Recognition of a Bacteroidales fructan hydrolase by a minibinder

The target is a fructan hydrolase from Bacteroidales, or possibly one domain of it: MSTTIKMWAVFDPEGQPVEWSLRPNEEWCIEDFIGQSSWGNYEKQGHTCRPVRVTIEELPQGEK

The starting design is an 87-residue minibinder: DSKPKPGKARFRLIISAPNGDEKNAKEIDFTVDFDDNGTGIGTSEKQPKLILKFKFDDNTVTITINQNGVDAEETHPASHVPSLLAQ

Co-folded model of the target and the binder:
């Protein structure tokens, strides 16, 4: 059993989500990701900002 | 009892695309430190700007993902969160 939260994240050109870009909505996601740059530059490289499912699972105690 | 015991617990946060492409999902592991009141605050070594918070209250749990001071939170029945202490 797990809990799922809807958020937004930037995906890099290889299709991997950039974890530190997680935000509750698209505007904040893009704004924080680009910082002092522009979204156009990232888009040309292949970045996208997409809705994501964030699932939270408890791990076994055996991991150090 | 529907609240976790005090102490550390490990959680995995899984970021996946909405179309179900789970092979490209990103996983972030958190160590969450629970107090006696069912409140947990957790950090990740790989992503120190991400904070995972739990607050168990009666039959509910509020889950917060905080990034740079911006909260995204939802409240769920406590039975929806997997926990060694709840089951």
């Amino acid at each position: 059993m797990s809990t799922t939260i809807k958020m937004w994240a930037v995906f890099d050109p290889e299709g991997q989500p950039v974890e530190w870009s997680l935000r509750p909505n698209e505007e904040w996601c893009i704004e924080d990701f680009i910082g002092q740059s522009s979204w156009g530059n990232y888009e040309k490289q292949g970045h996208t900002c997409r809705p994501v499912r964030v699932t939270i699972e408890e791990l076994p105690q055996g991991e150090k | 009892d529907s609240k976790p015991k005090p102490g550390k617990a490990r959680f995995r946060l899984i970021i996946s695309a909405p179309n179900g492409d789970e092979k490209n999902a990103k996983e972030i592991d958190f160590t969450v430190d629970f107090d006696d009141n069912g409140t947990g605050i957790g950090t990740s070594e790989k992503q120190p700007k991400l904070i995972l918070k739990f607050k168990f209250d009666d039959n509910t749990v509020t889950i917060t993902i905080n990034q740079n001071g911006v909260d995204a939170e939802e409240t769920h029945p406590a039975s929806h969160v997997p926990s060694l202490l709840a089951q």

All structures and effects on binding here come from a prediction model, so they are plausible estimates rather than measurements.

The binder's first strand pairs with the target strand running from Arg53 to Leu59. Binder Ile15 rests against target Pro17, Glu19, Leu22 and Val52, while later binder strands cover target Ile5, Trp20 and Ile56. Each variant is compared with its parent, the best design so far. All mutations are in the binder, as are all residues not labelled as the target's.

1. I28H/E74L/V81H is predicted to be harmless but no improvement. His28 adds a hydrogen bond to target Glu19, Leu74 lies against target Ile5 as glutamate did, and His81 stays peripheral. Ile63 and Ile65 lose some packing, which may offset the new bond. The starting design remains the parent.

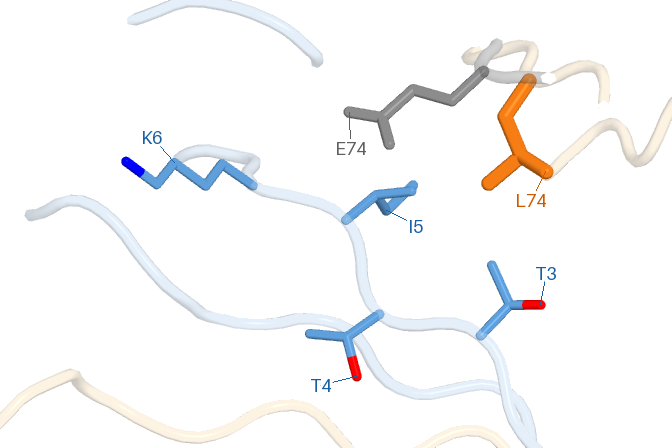
E74L beside target Thr3, Thr4, Ile5 and Lys6, with the old side chain gray, the new one orange and target residues blue. In every panel, a dashed line is a polar contact in that particular model; only those that persist from model to model count as bonds in the text.

2. A17I/K26Q/E74H is also predicted to be neutral and is set aside. Gln26 trades a salt bridge with target Glu19 for a hydrogen bond. Ile17 gains packing against target Phe11, and His74 against target Met7, without net benefit.

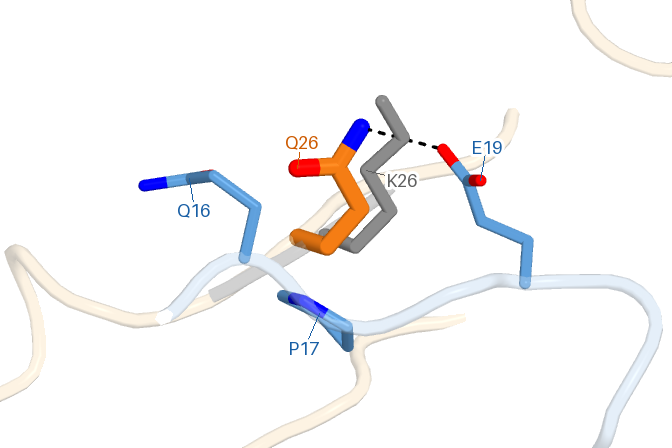
K26Q with target Gln16, Pro17 and Glu19.

3. For K8R/K26R/S83T, the prediction is again no change, and the parent stands. Arg26 preserves the salt bridge to target Glu19 and adds a hydrogen bond to target Gln16. Thr83 meets target Glu58, while Arg8 finds no lasting partner.

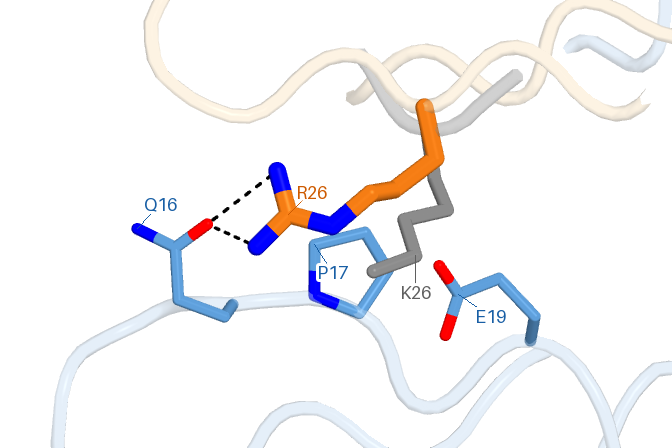
K26R with target Gln16, Pro17 and Glu19.

4. D29P/D71E is predicted to be harmless and is not kept. Replacing Asp29 removes a like charge near target Glu63 but gives up packing against target Leu59, effects that may cancel. Glu71 makes no stable contact.

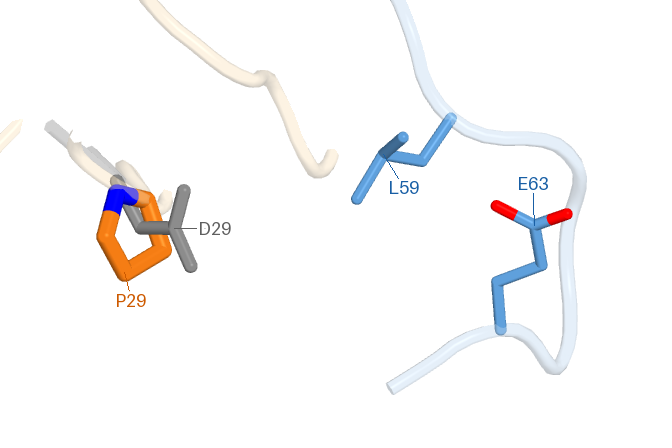
D29P near target Leu59 and Glu63.

5. P18D/Q67A is predicted to be helpful and becomes the parent. Unlike proline, Asp18 has a backbone NH, and it extends the backbone pairing to target Pro51 while forming a salt bridge with target Arg53. Ala67 loses glutamine's hydrogen bond to target Trp20 but lies against target Trp20 and Leu22, its backbone bonding to target Arg23. Either mutation could supply the gain.

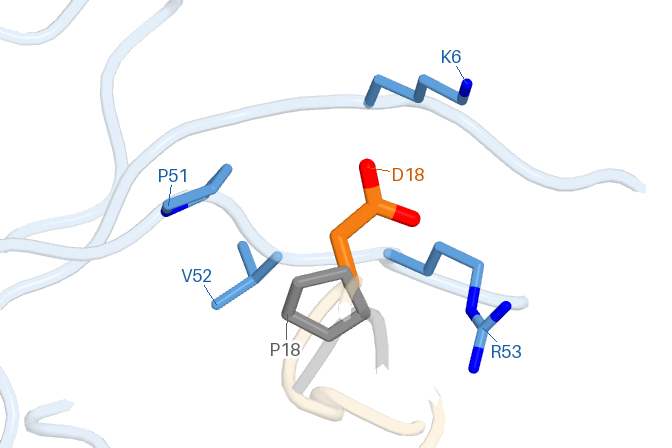
P18D with target Pro51, Val52 and Arg53.

6. No change is predicted for R12K/A25K/I28R, which is not retained. Lys12 keeps the backbone pairing with target Glu57, and Lys25 only grazes target Gln16. Arg28 adds a salt bridge to target Glu19, perhaps of little value because Lys26 already offers one.

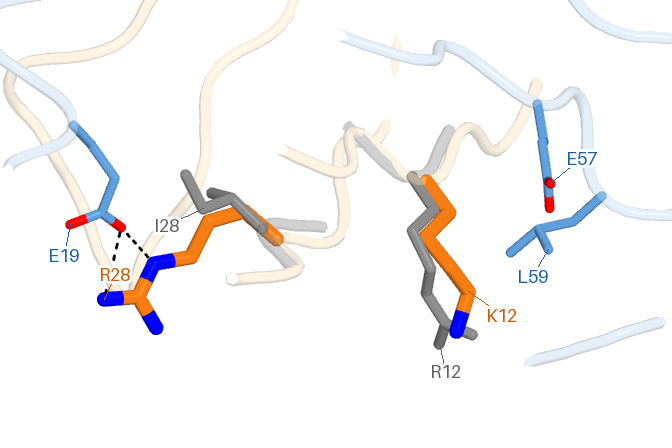
R12K/I28R with target Glu19, Glu57 and Leu59.

7. I15K/N68D is predicted to be very harmful. Lys15 forms a salt bridge with target Glu19, but it brings a charge among the nonpolar target residues Pro17, Leu22 and Val52, probably at a high desolvation cost. Asp68 also largely loses asparagine's contact with target Trp20, so the blame may be shared.

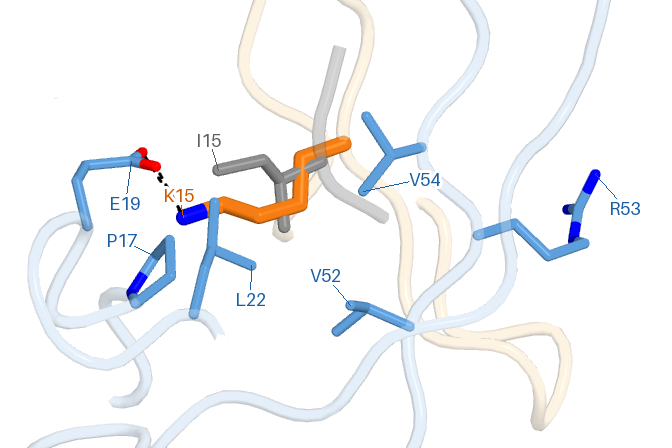
I15K among target Pro17, Glu19, Leu22 and Val52.

8. H80V/V81F, predicted to be helpful, is carried forward. Neither position was much engaged before. Now Val80 rests on target Thr3, and Phe81 covers target Ile56 and Glu58. Phe54 also reaches target Ile56, and His76 bonds to target Thr3. Better burial of this patch plausibly explains the pair's gain.

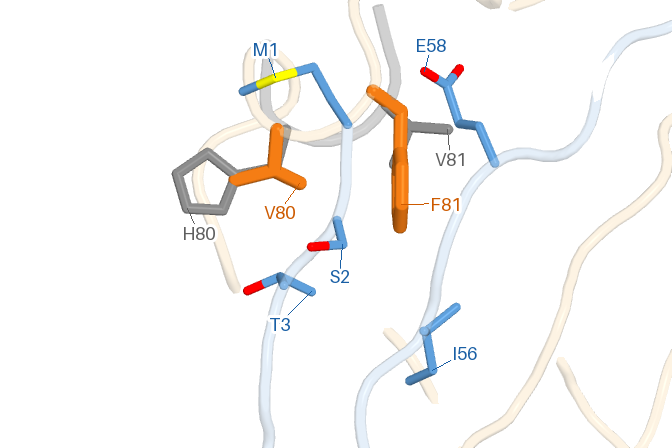
H80V/V81F with target Thr3, Ile56 and Glu58.

9. The prediction for S16W/L50K/P82V is strongly harmful. Trp16 and Lys50 add hydrogen bonds, to target Thr55 and the backbone of target Glu19 respectively, and Val82 still touches target Met1. Elsewhere, packing is lost at target Trp20 and Val54. The new bulk or charge may unsettle the fit, though the local contacts do not explain so large a loss.

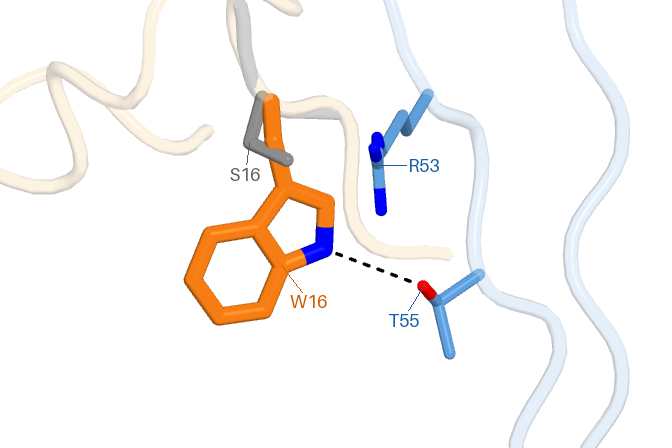
S16W beside target Arg53 and Thr55.

10. F11L/Q47S/V70K is predicted to be helpful and gives the next parent. Phe11 was contacting only target Glu58, whereas Leu11 also reaches target Ile56, as Leu13 now does. Ser47 and Lys70 keep their predecessors' partners, target Glu19 and Arg23. Closer aliphatic packing along the strand is a likely reason, but no mutation is isolated.

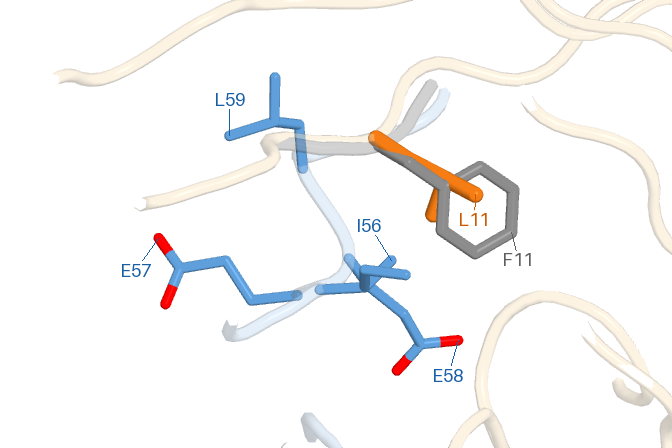
F11L along target Ile56 to Leu59.

11. R10M/A17I is predicted to be harmless, leaving the parent in place. Met10 retains the hydrogen bonds to target Leu59 and Gln61, which use its backbone. Ile17 gains packing against target Phe11 and Arg50, while Asn24 and Lys26 lose hydrogen bonds.

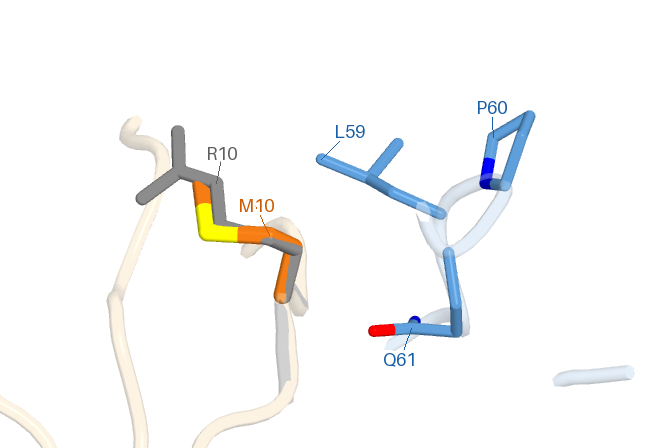
R10M with target Leu59, Pro60 and Gln61.

12. I14V/S16V makes no predicted difference and is not adopted. Valine suits a strand, and backbone pairing with target Thr55 and Arg53 persists. The shorter Val14 no longer reaches target Glu57, apparently at little cost.

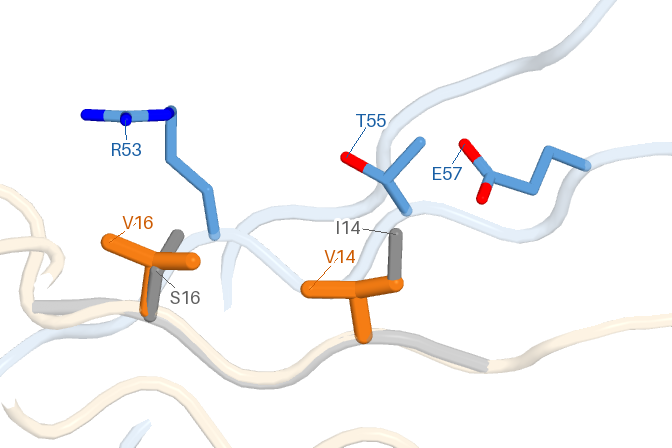
I14V/S16V opposite target Arg53, Thr55 and Glu57.

13. Likewise predicted to be harmless, A9D/F54S does not replace the parent. Asp9, like alanine, only brushes target Gln61. Ser54 gives up target Ile56, but Leu52 takes up that contact and may compensate. Arg10 loses its backbone pairing with target Leu59, suggesting that this end of the strand can fray.

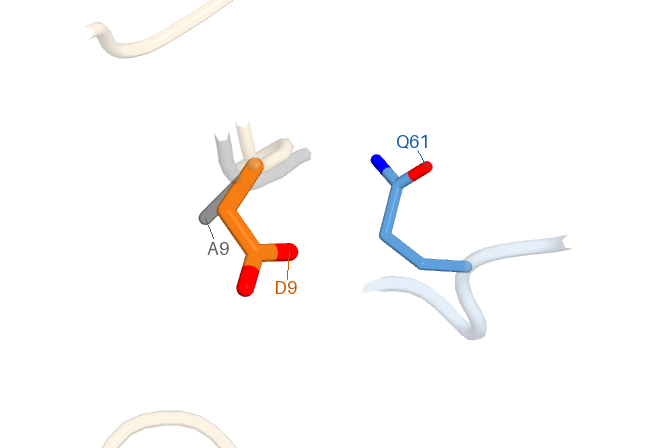
A9D near target Gln61.

14. I14V/K70R/L84P is predicted to be harmful. Pro84, lacking an NH, loses leucine's backbone hydrogen bond to target Glu58. Arg70 gains a salt bridge to target Asp32 but approaches the like charge of target Arg23. Phe54 and Ile63 both leave target Ile56. Since I14V was tolerated in variant 12, the other mutations are likelier causes.

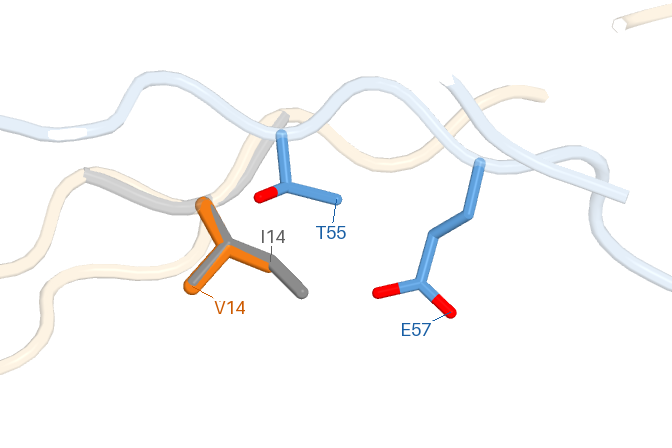
I14V with target Thr55 and Glu57.

15. A harmful effect is also predicted for L11Y/I15V. Tyr11 keeps leucine's partners, target Ile56 and Glu58, but is larger and more polar, and Val15 falls short of target Glu19. Val80 and Leu84 lose backbone hydrogen bonds to the target. A disturbed tail or looser packing at position 15 could be responsible.

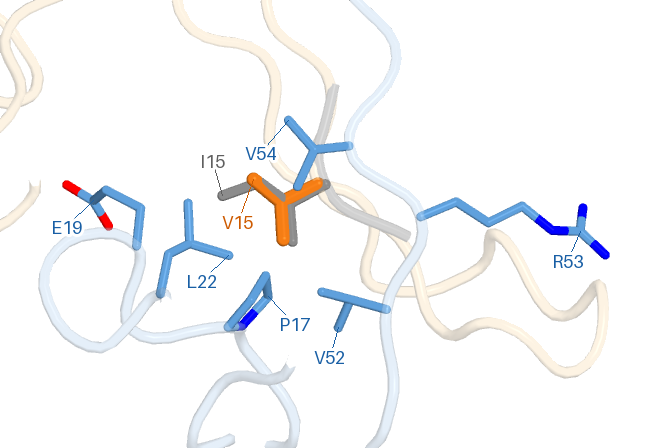
I15V among target Pro17, Glu19, Leu22 and Val52.

16. I63V/A67D is predicted to be severely harmful. Val63 keeps target Ile5 but no longer reaches target Ile56. Asp67 loses alanine's packing against target Trp20 and its backbone bond to target Arg23, perhaps because a carboxylate resists burial there. A new salt bridge from Lys70 to target Glu31 does not rescue the variant.

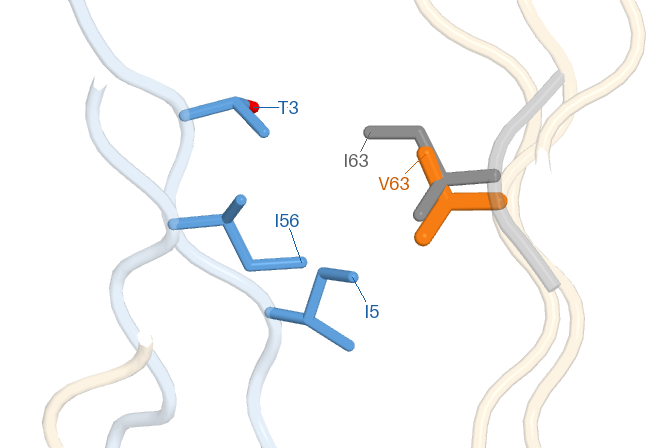
I63V with target Thr3, Ile5 and Ile56.

17. I14V/F81H/S83N is predicted to be harmful. His81 adds hydrogen bonds to target Thr3 and Glu58, and Asn83 keeps serine's bonds to target Glu58. However, Val14 loses contact with target Glu57, Phe54 with target Ile56, and Ile63 with target Ile5. Polar histidine may cover this patch less well than phenylalanine, although it is not tested alone.

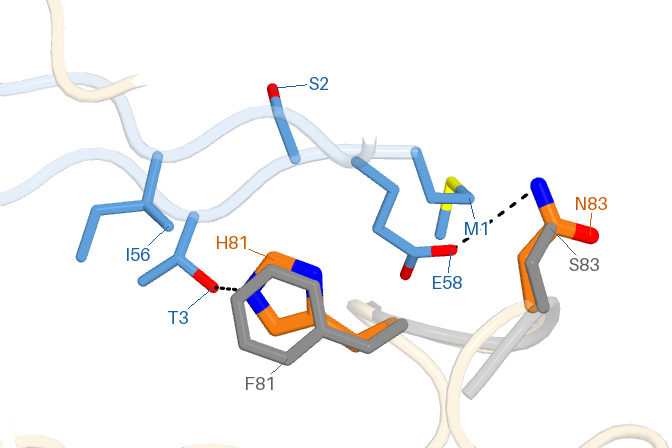
F81H/S83N with target Ser2, Thr3, Ile56 and Glu58.

The best design is variant 10, which carries F11L/P18D/Q47S/Q67A/V70K/H80V/V81F and is predicted to be far better than the start: DSKPKPGKARLRLIISADNGDEKNAKEIDFTVDFDDNGTGIGTSEKSPKLILKFKFDDNTVTITINANGKDAEETHPASVFPSLLAQ

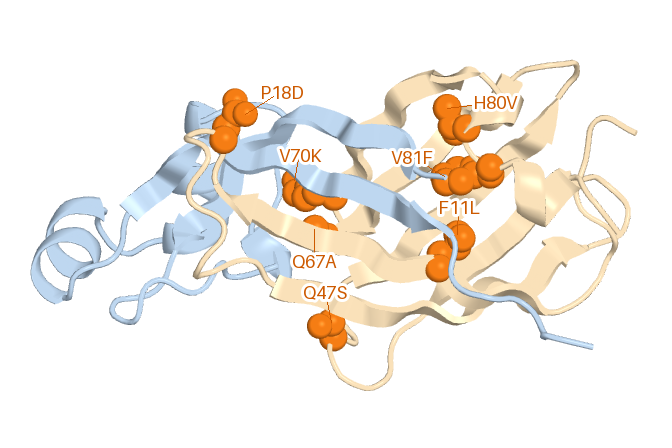
The final complex, with the target pale blue, the binder pale orange and side chains that differ from the start as orange spheres.

The predictions favor a binder that pairs its first strand with target Pro51 to Leu59 and covers the neighbouring nonpolar surface. Ile15 fills the patch around target Leu22 and Val52, while Leu11, Leu13, Ile63 and Phe81 surround target Ile56. They also favor small, uncharged Ala67 against target Trp20, and Asp18, with its backbone NH and negative charge, beside target Pro51 and Arg53. Polar Lys26 and Ser47 engage target Glu19, where extra bonds bring no evident gain.

The predictions disfavor combinations that put charge at binder positions 15, 50 or 67, shorten Ile15 or Ile63, place large aromatics at 11 or 16, make 81 polar, or put proline at 84. Because mutations come in groups, each of these preferences is an inference. Overall, backbone pairing and well-fitted nonpolar side chains appear to matter more than additional salt bridges.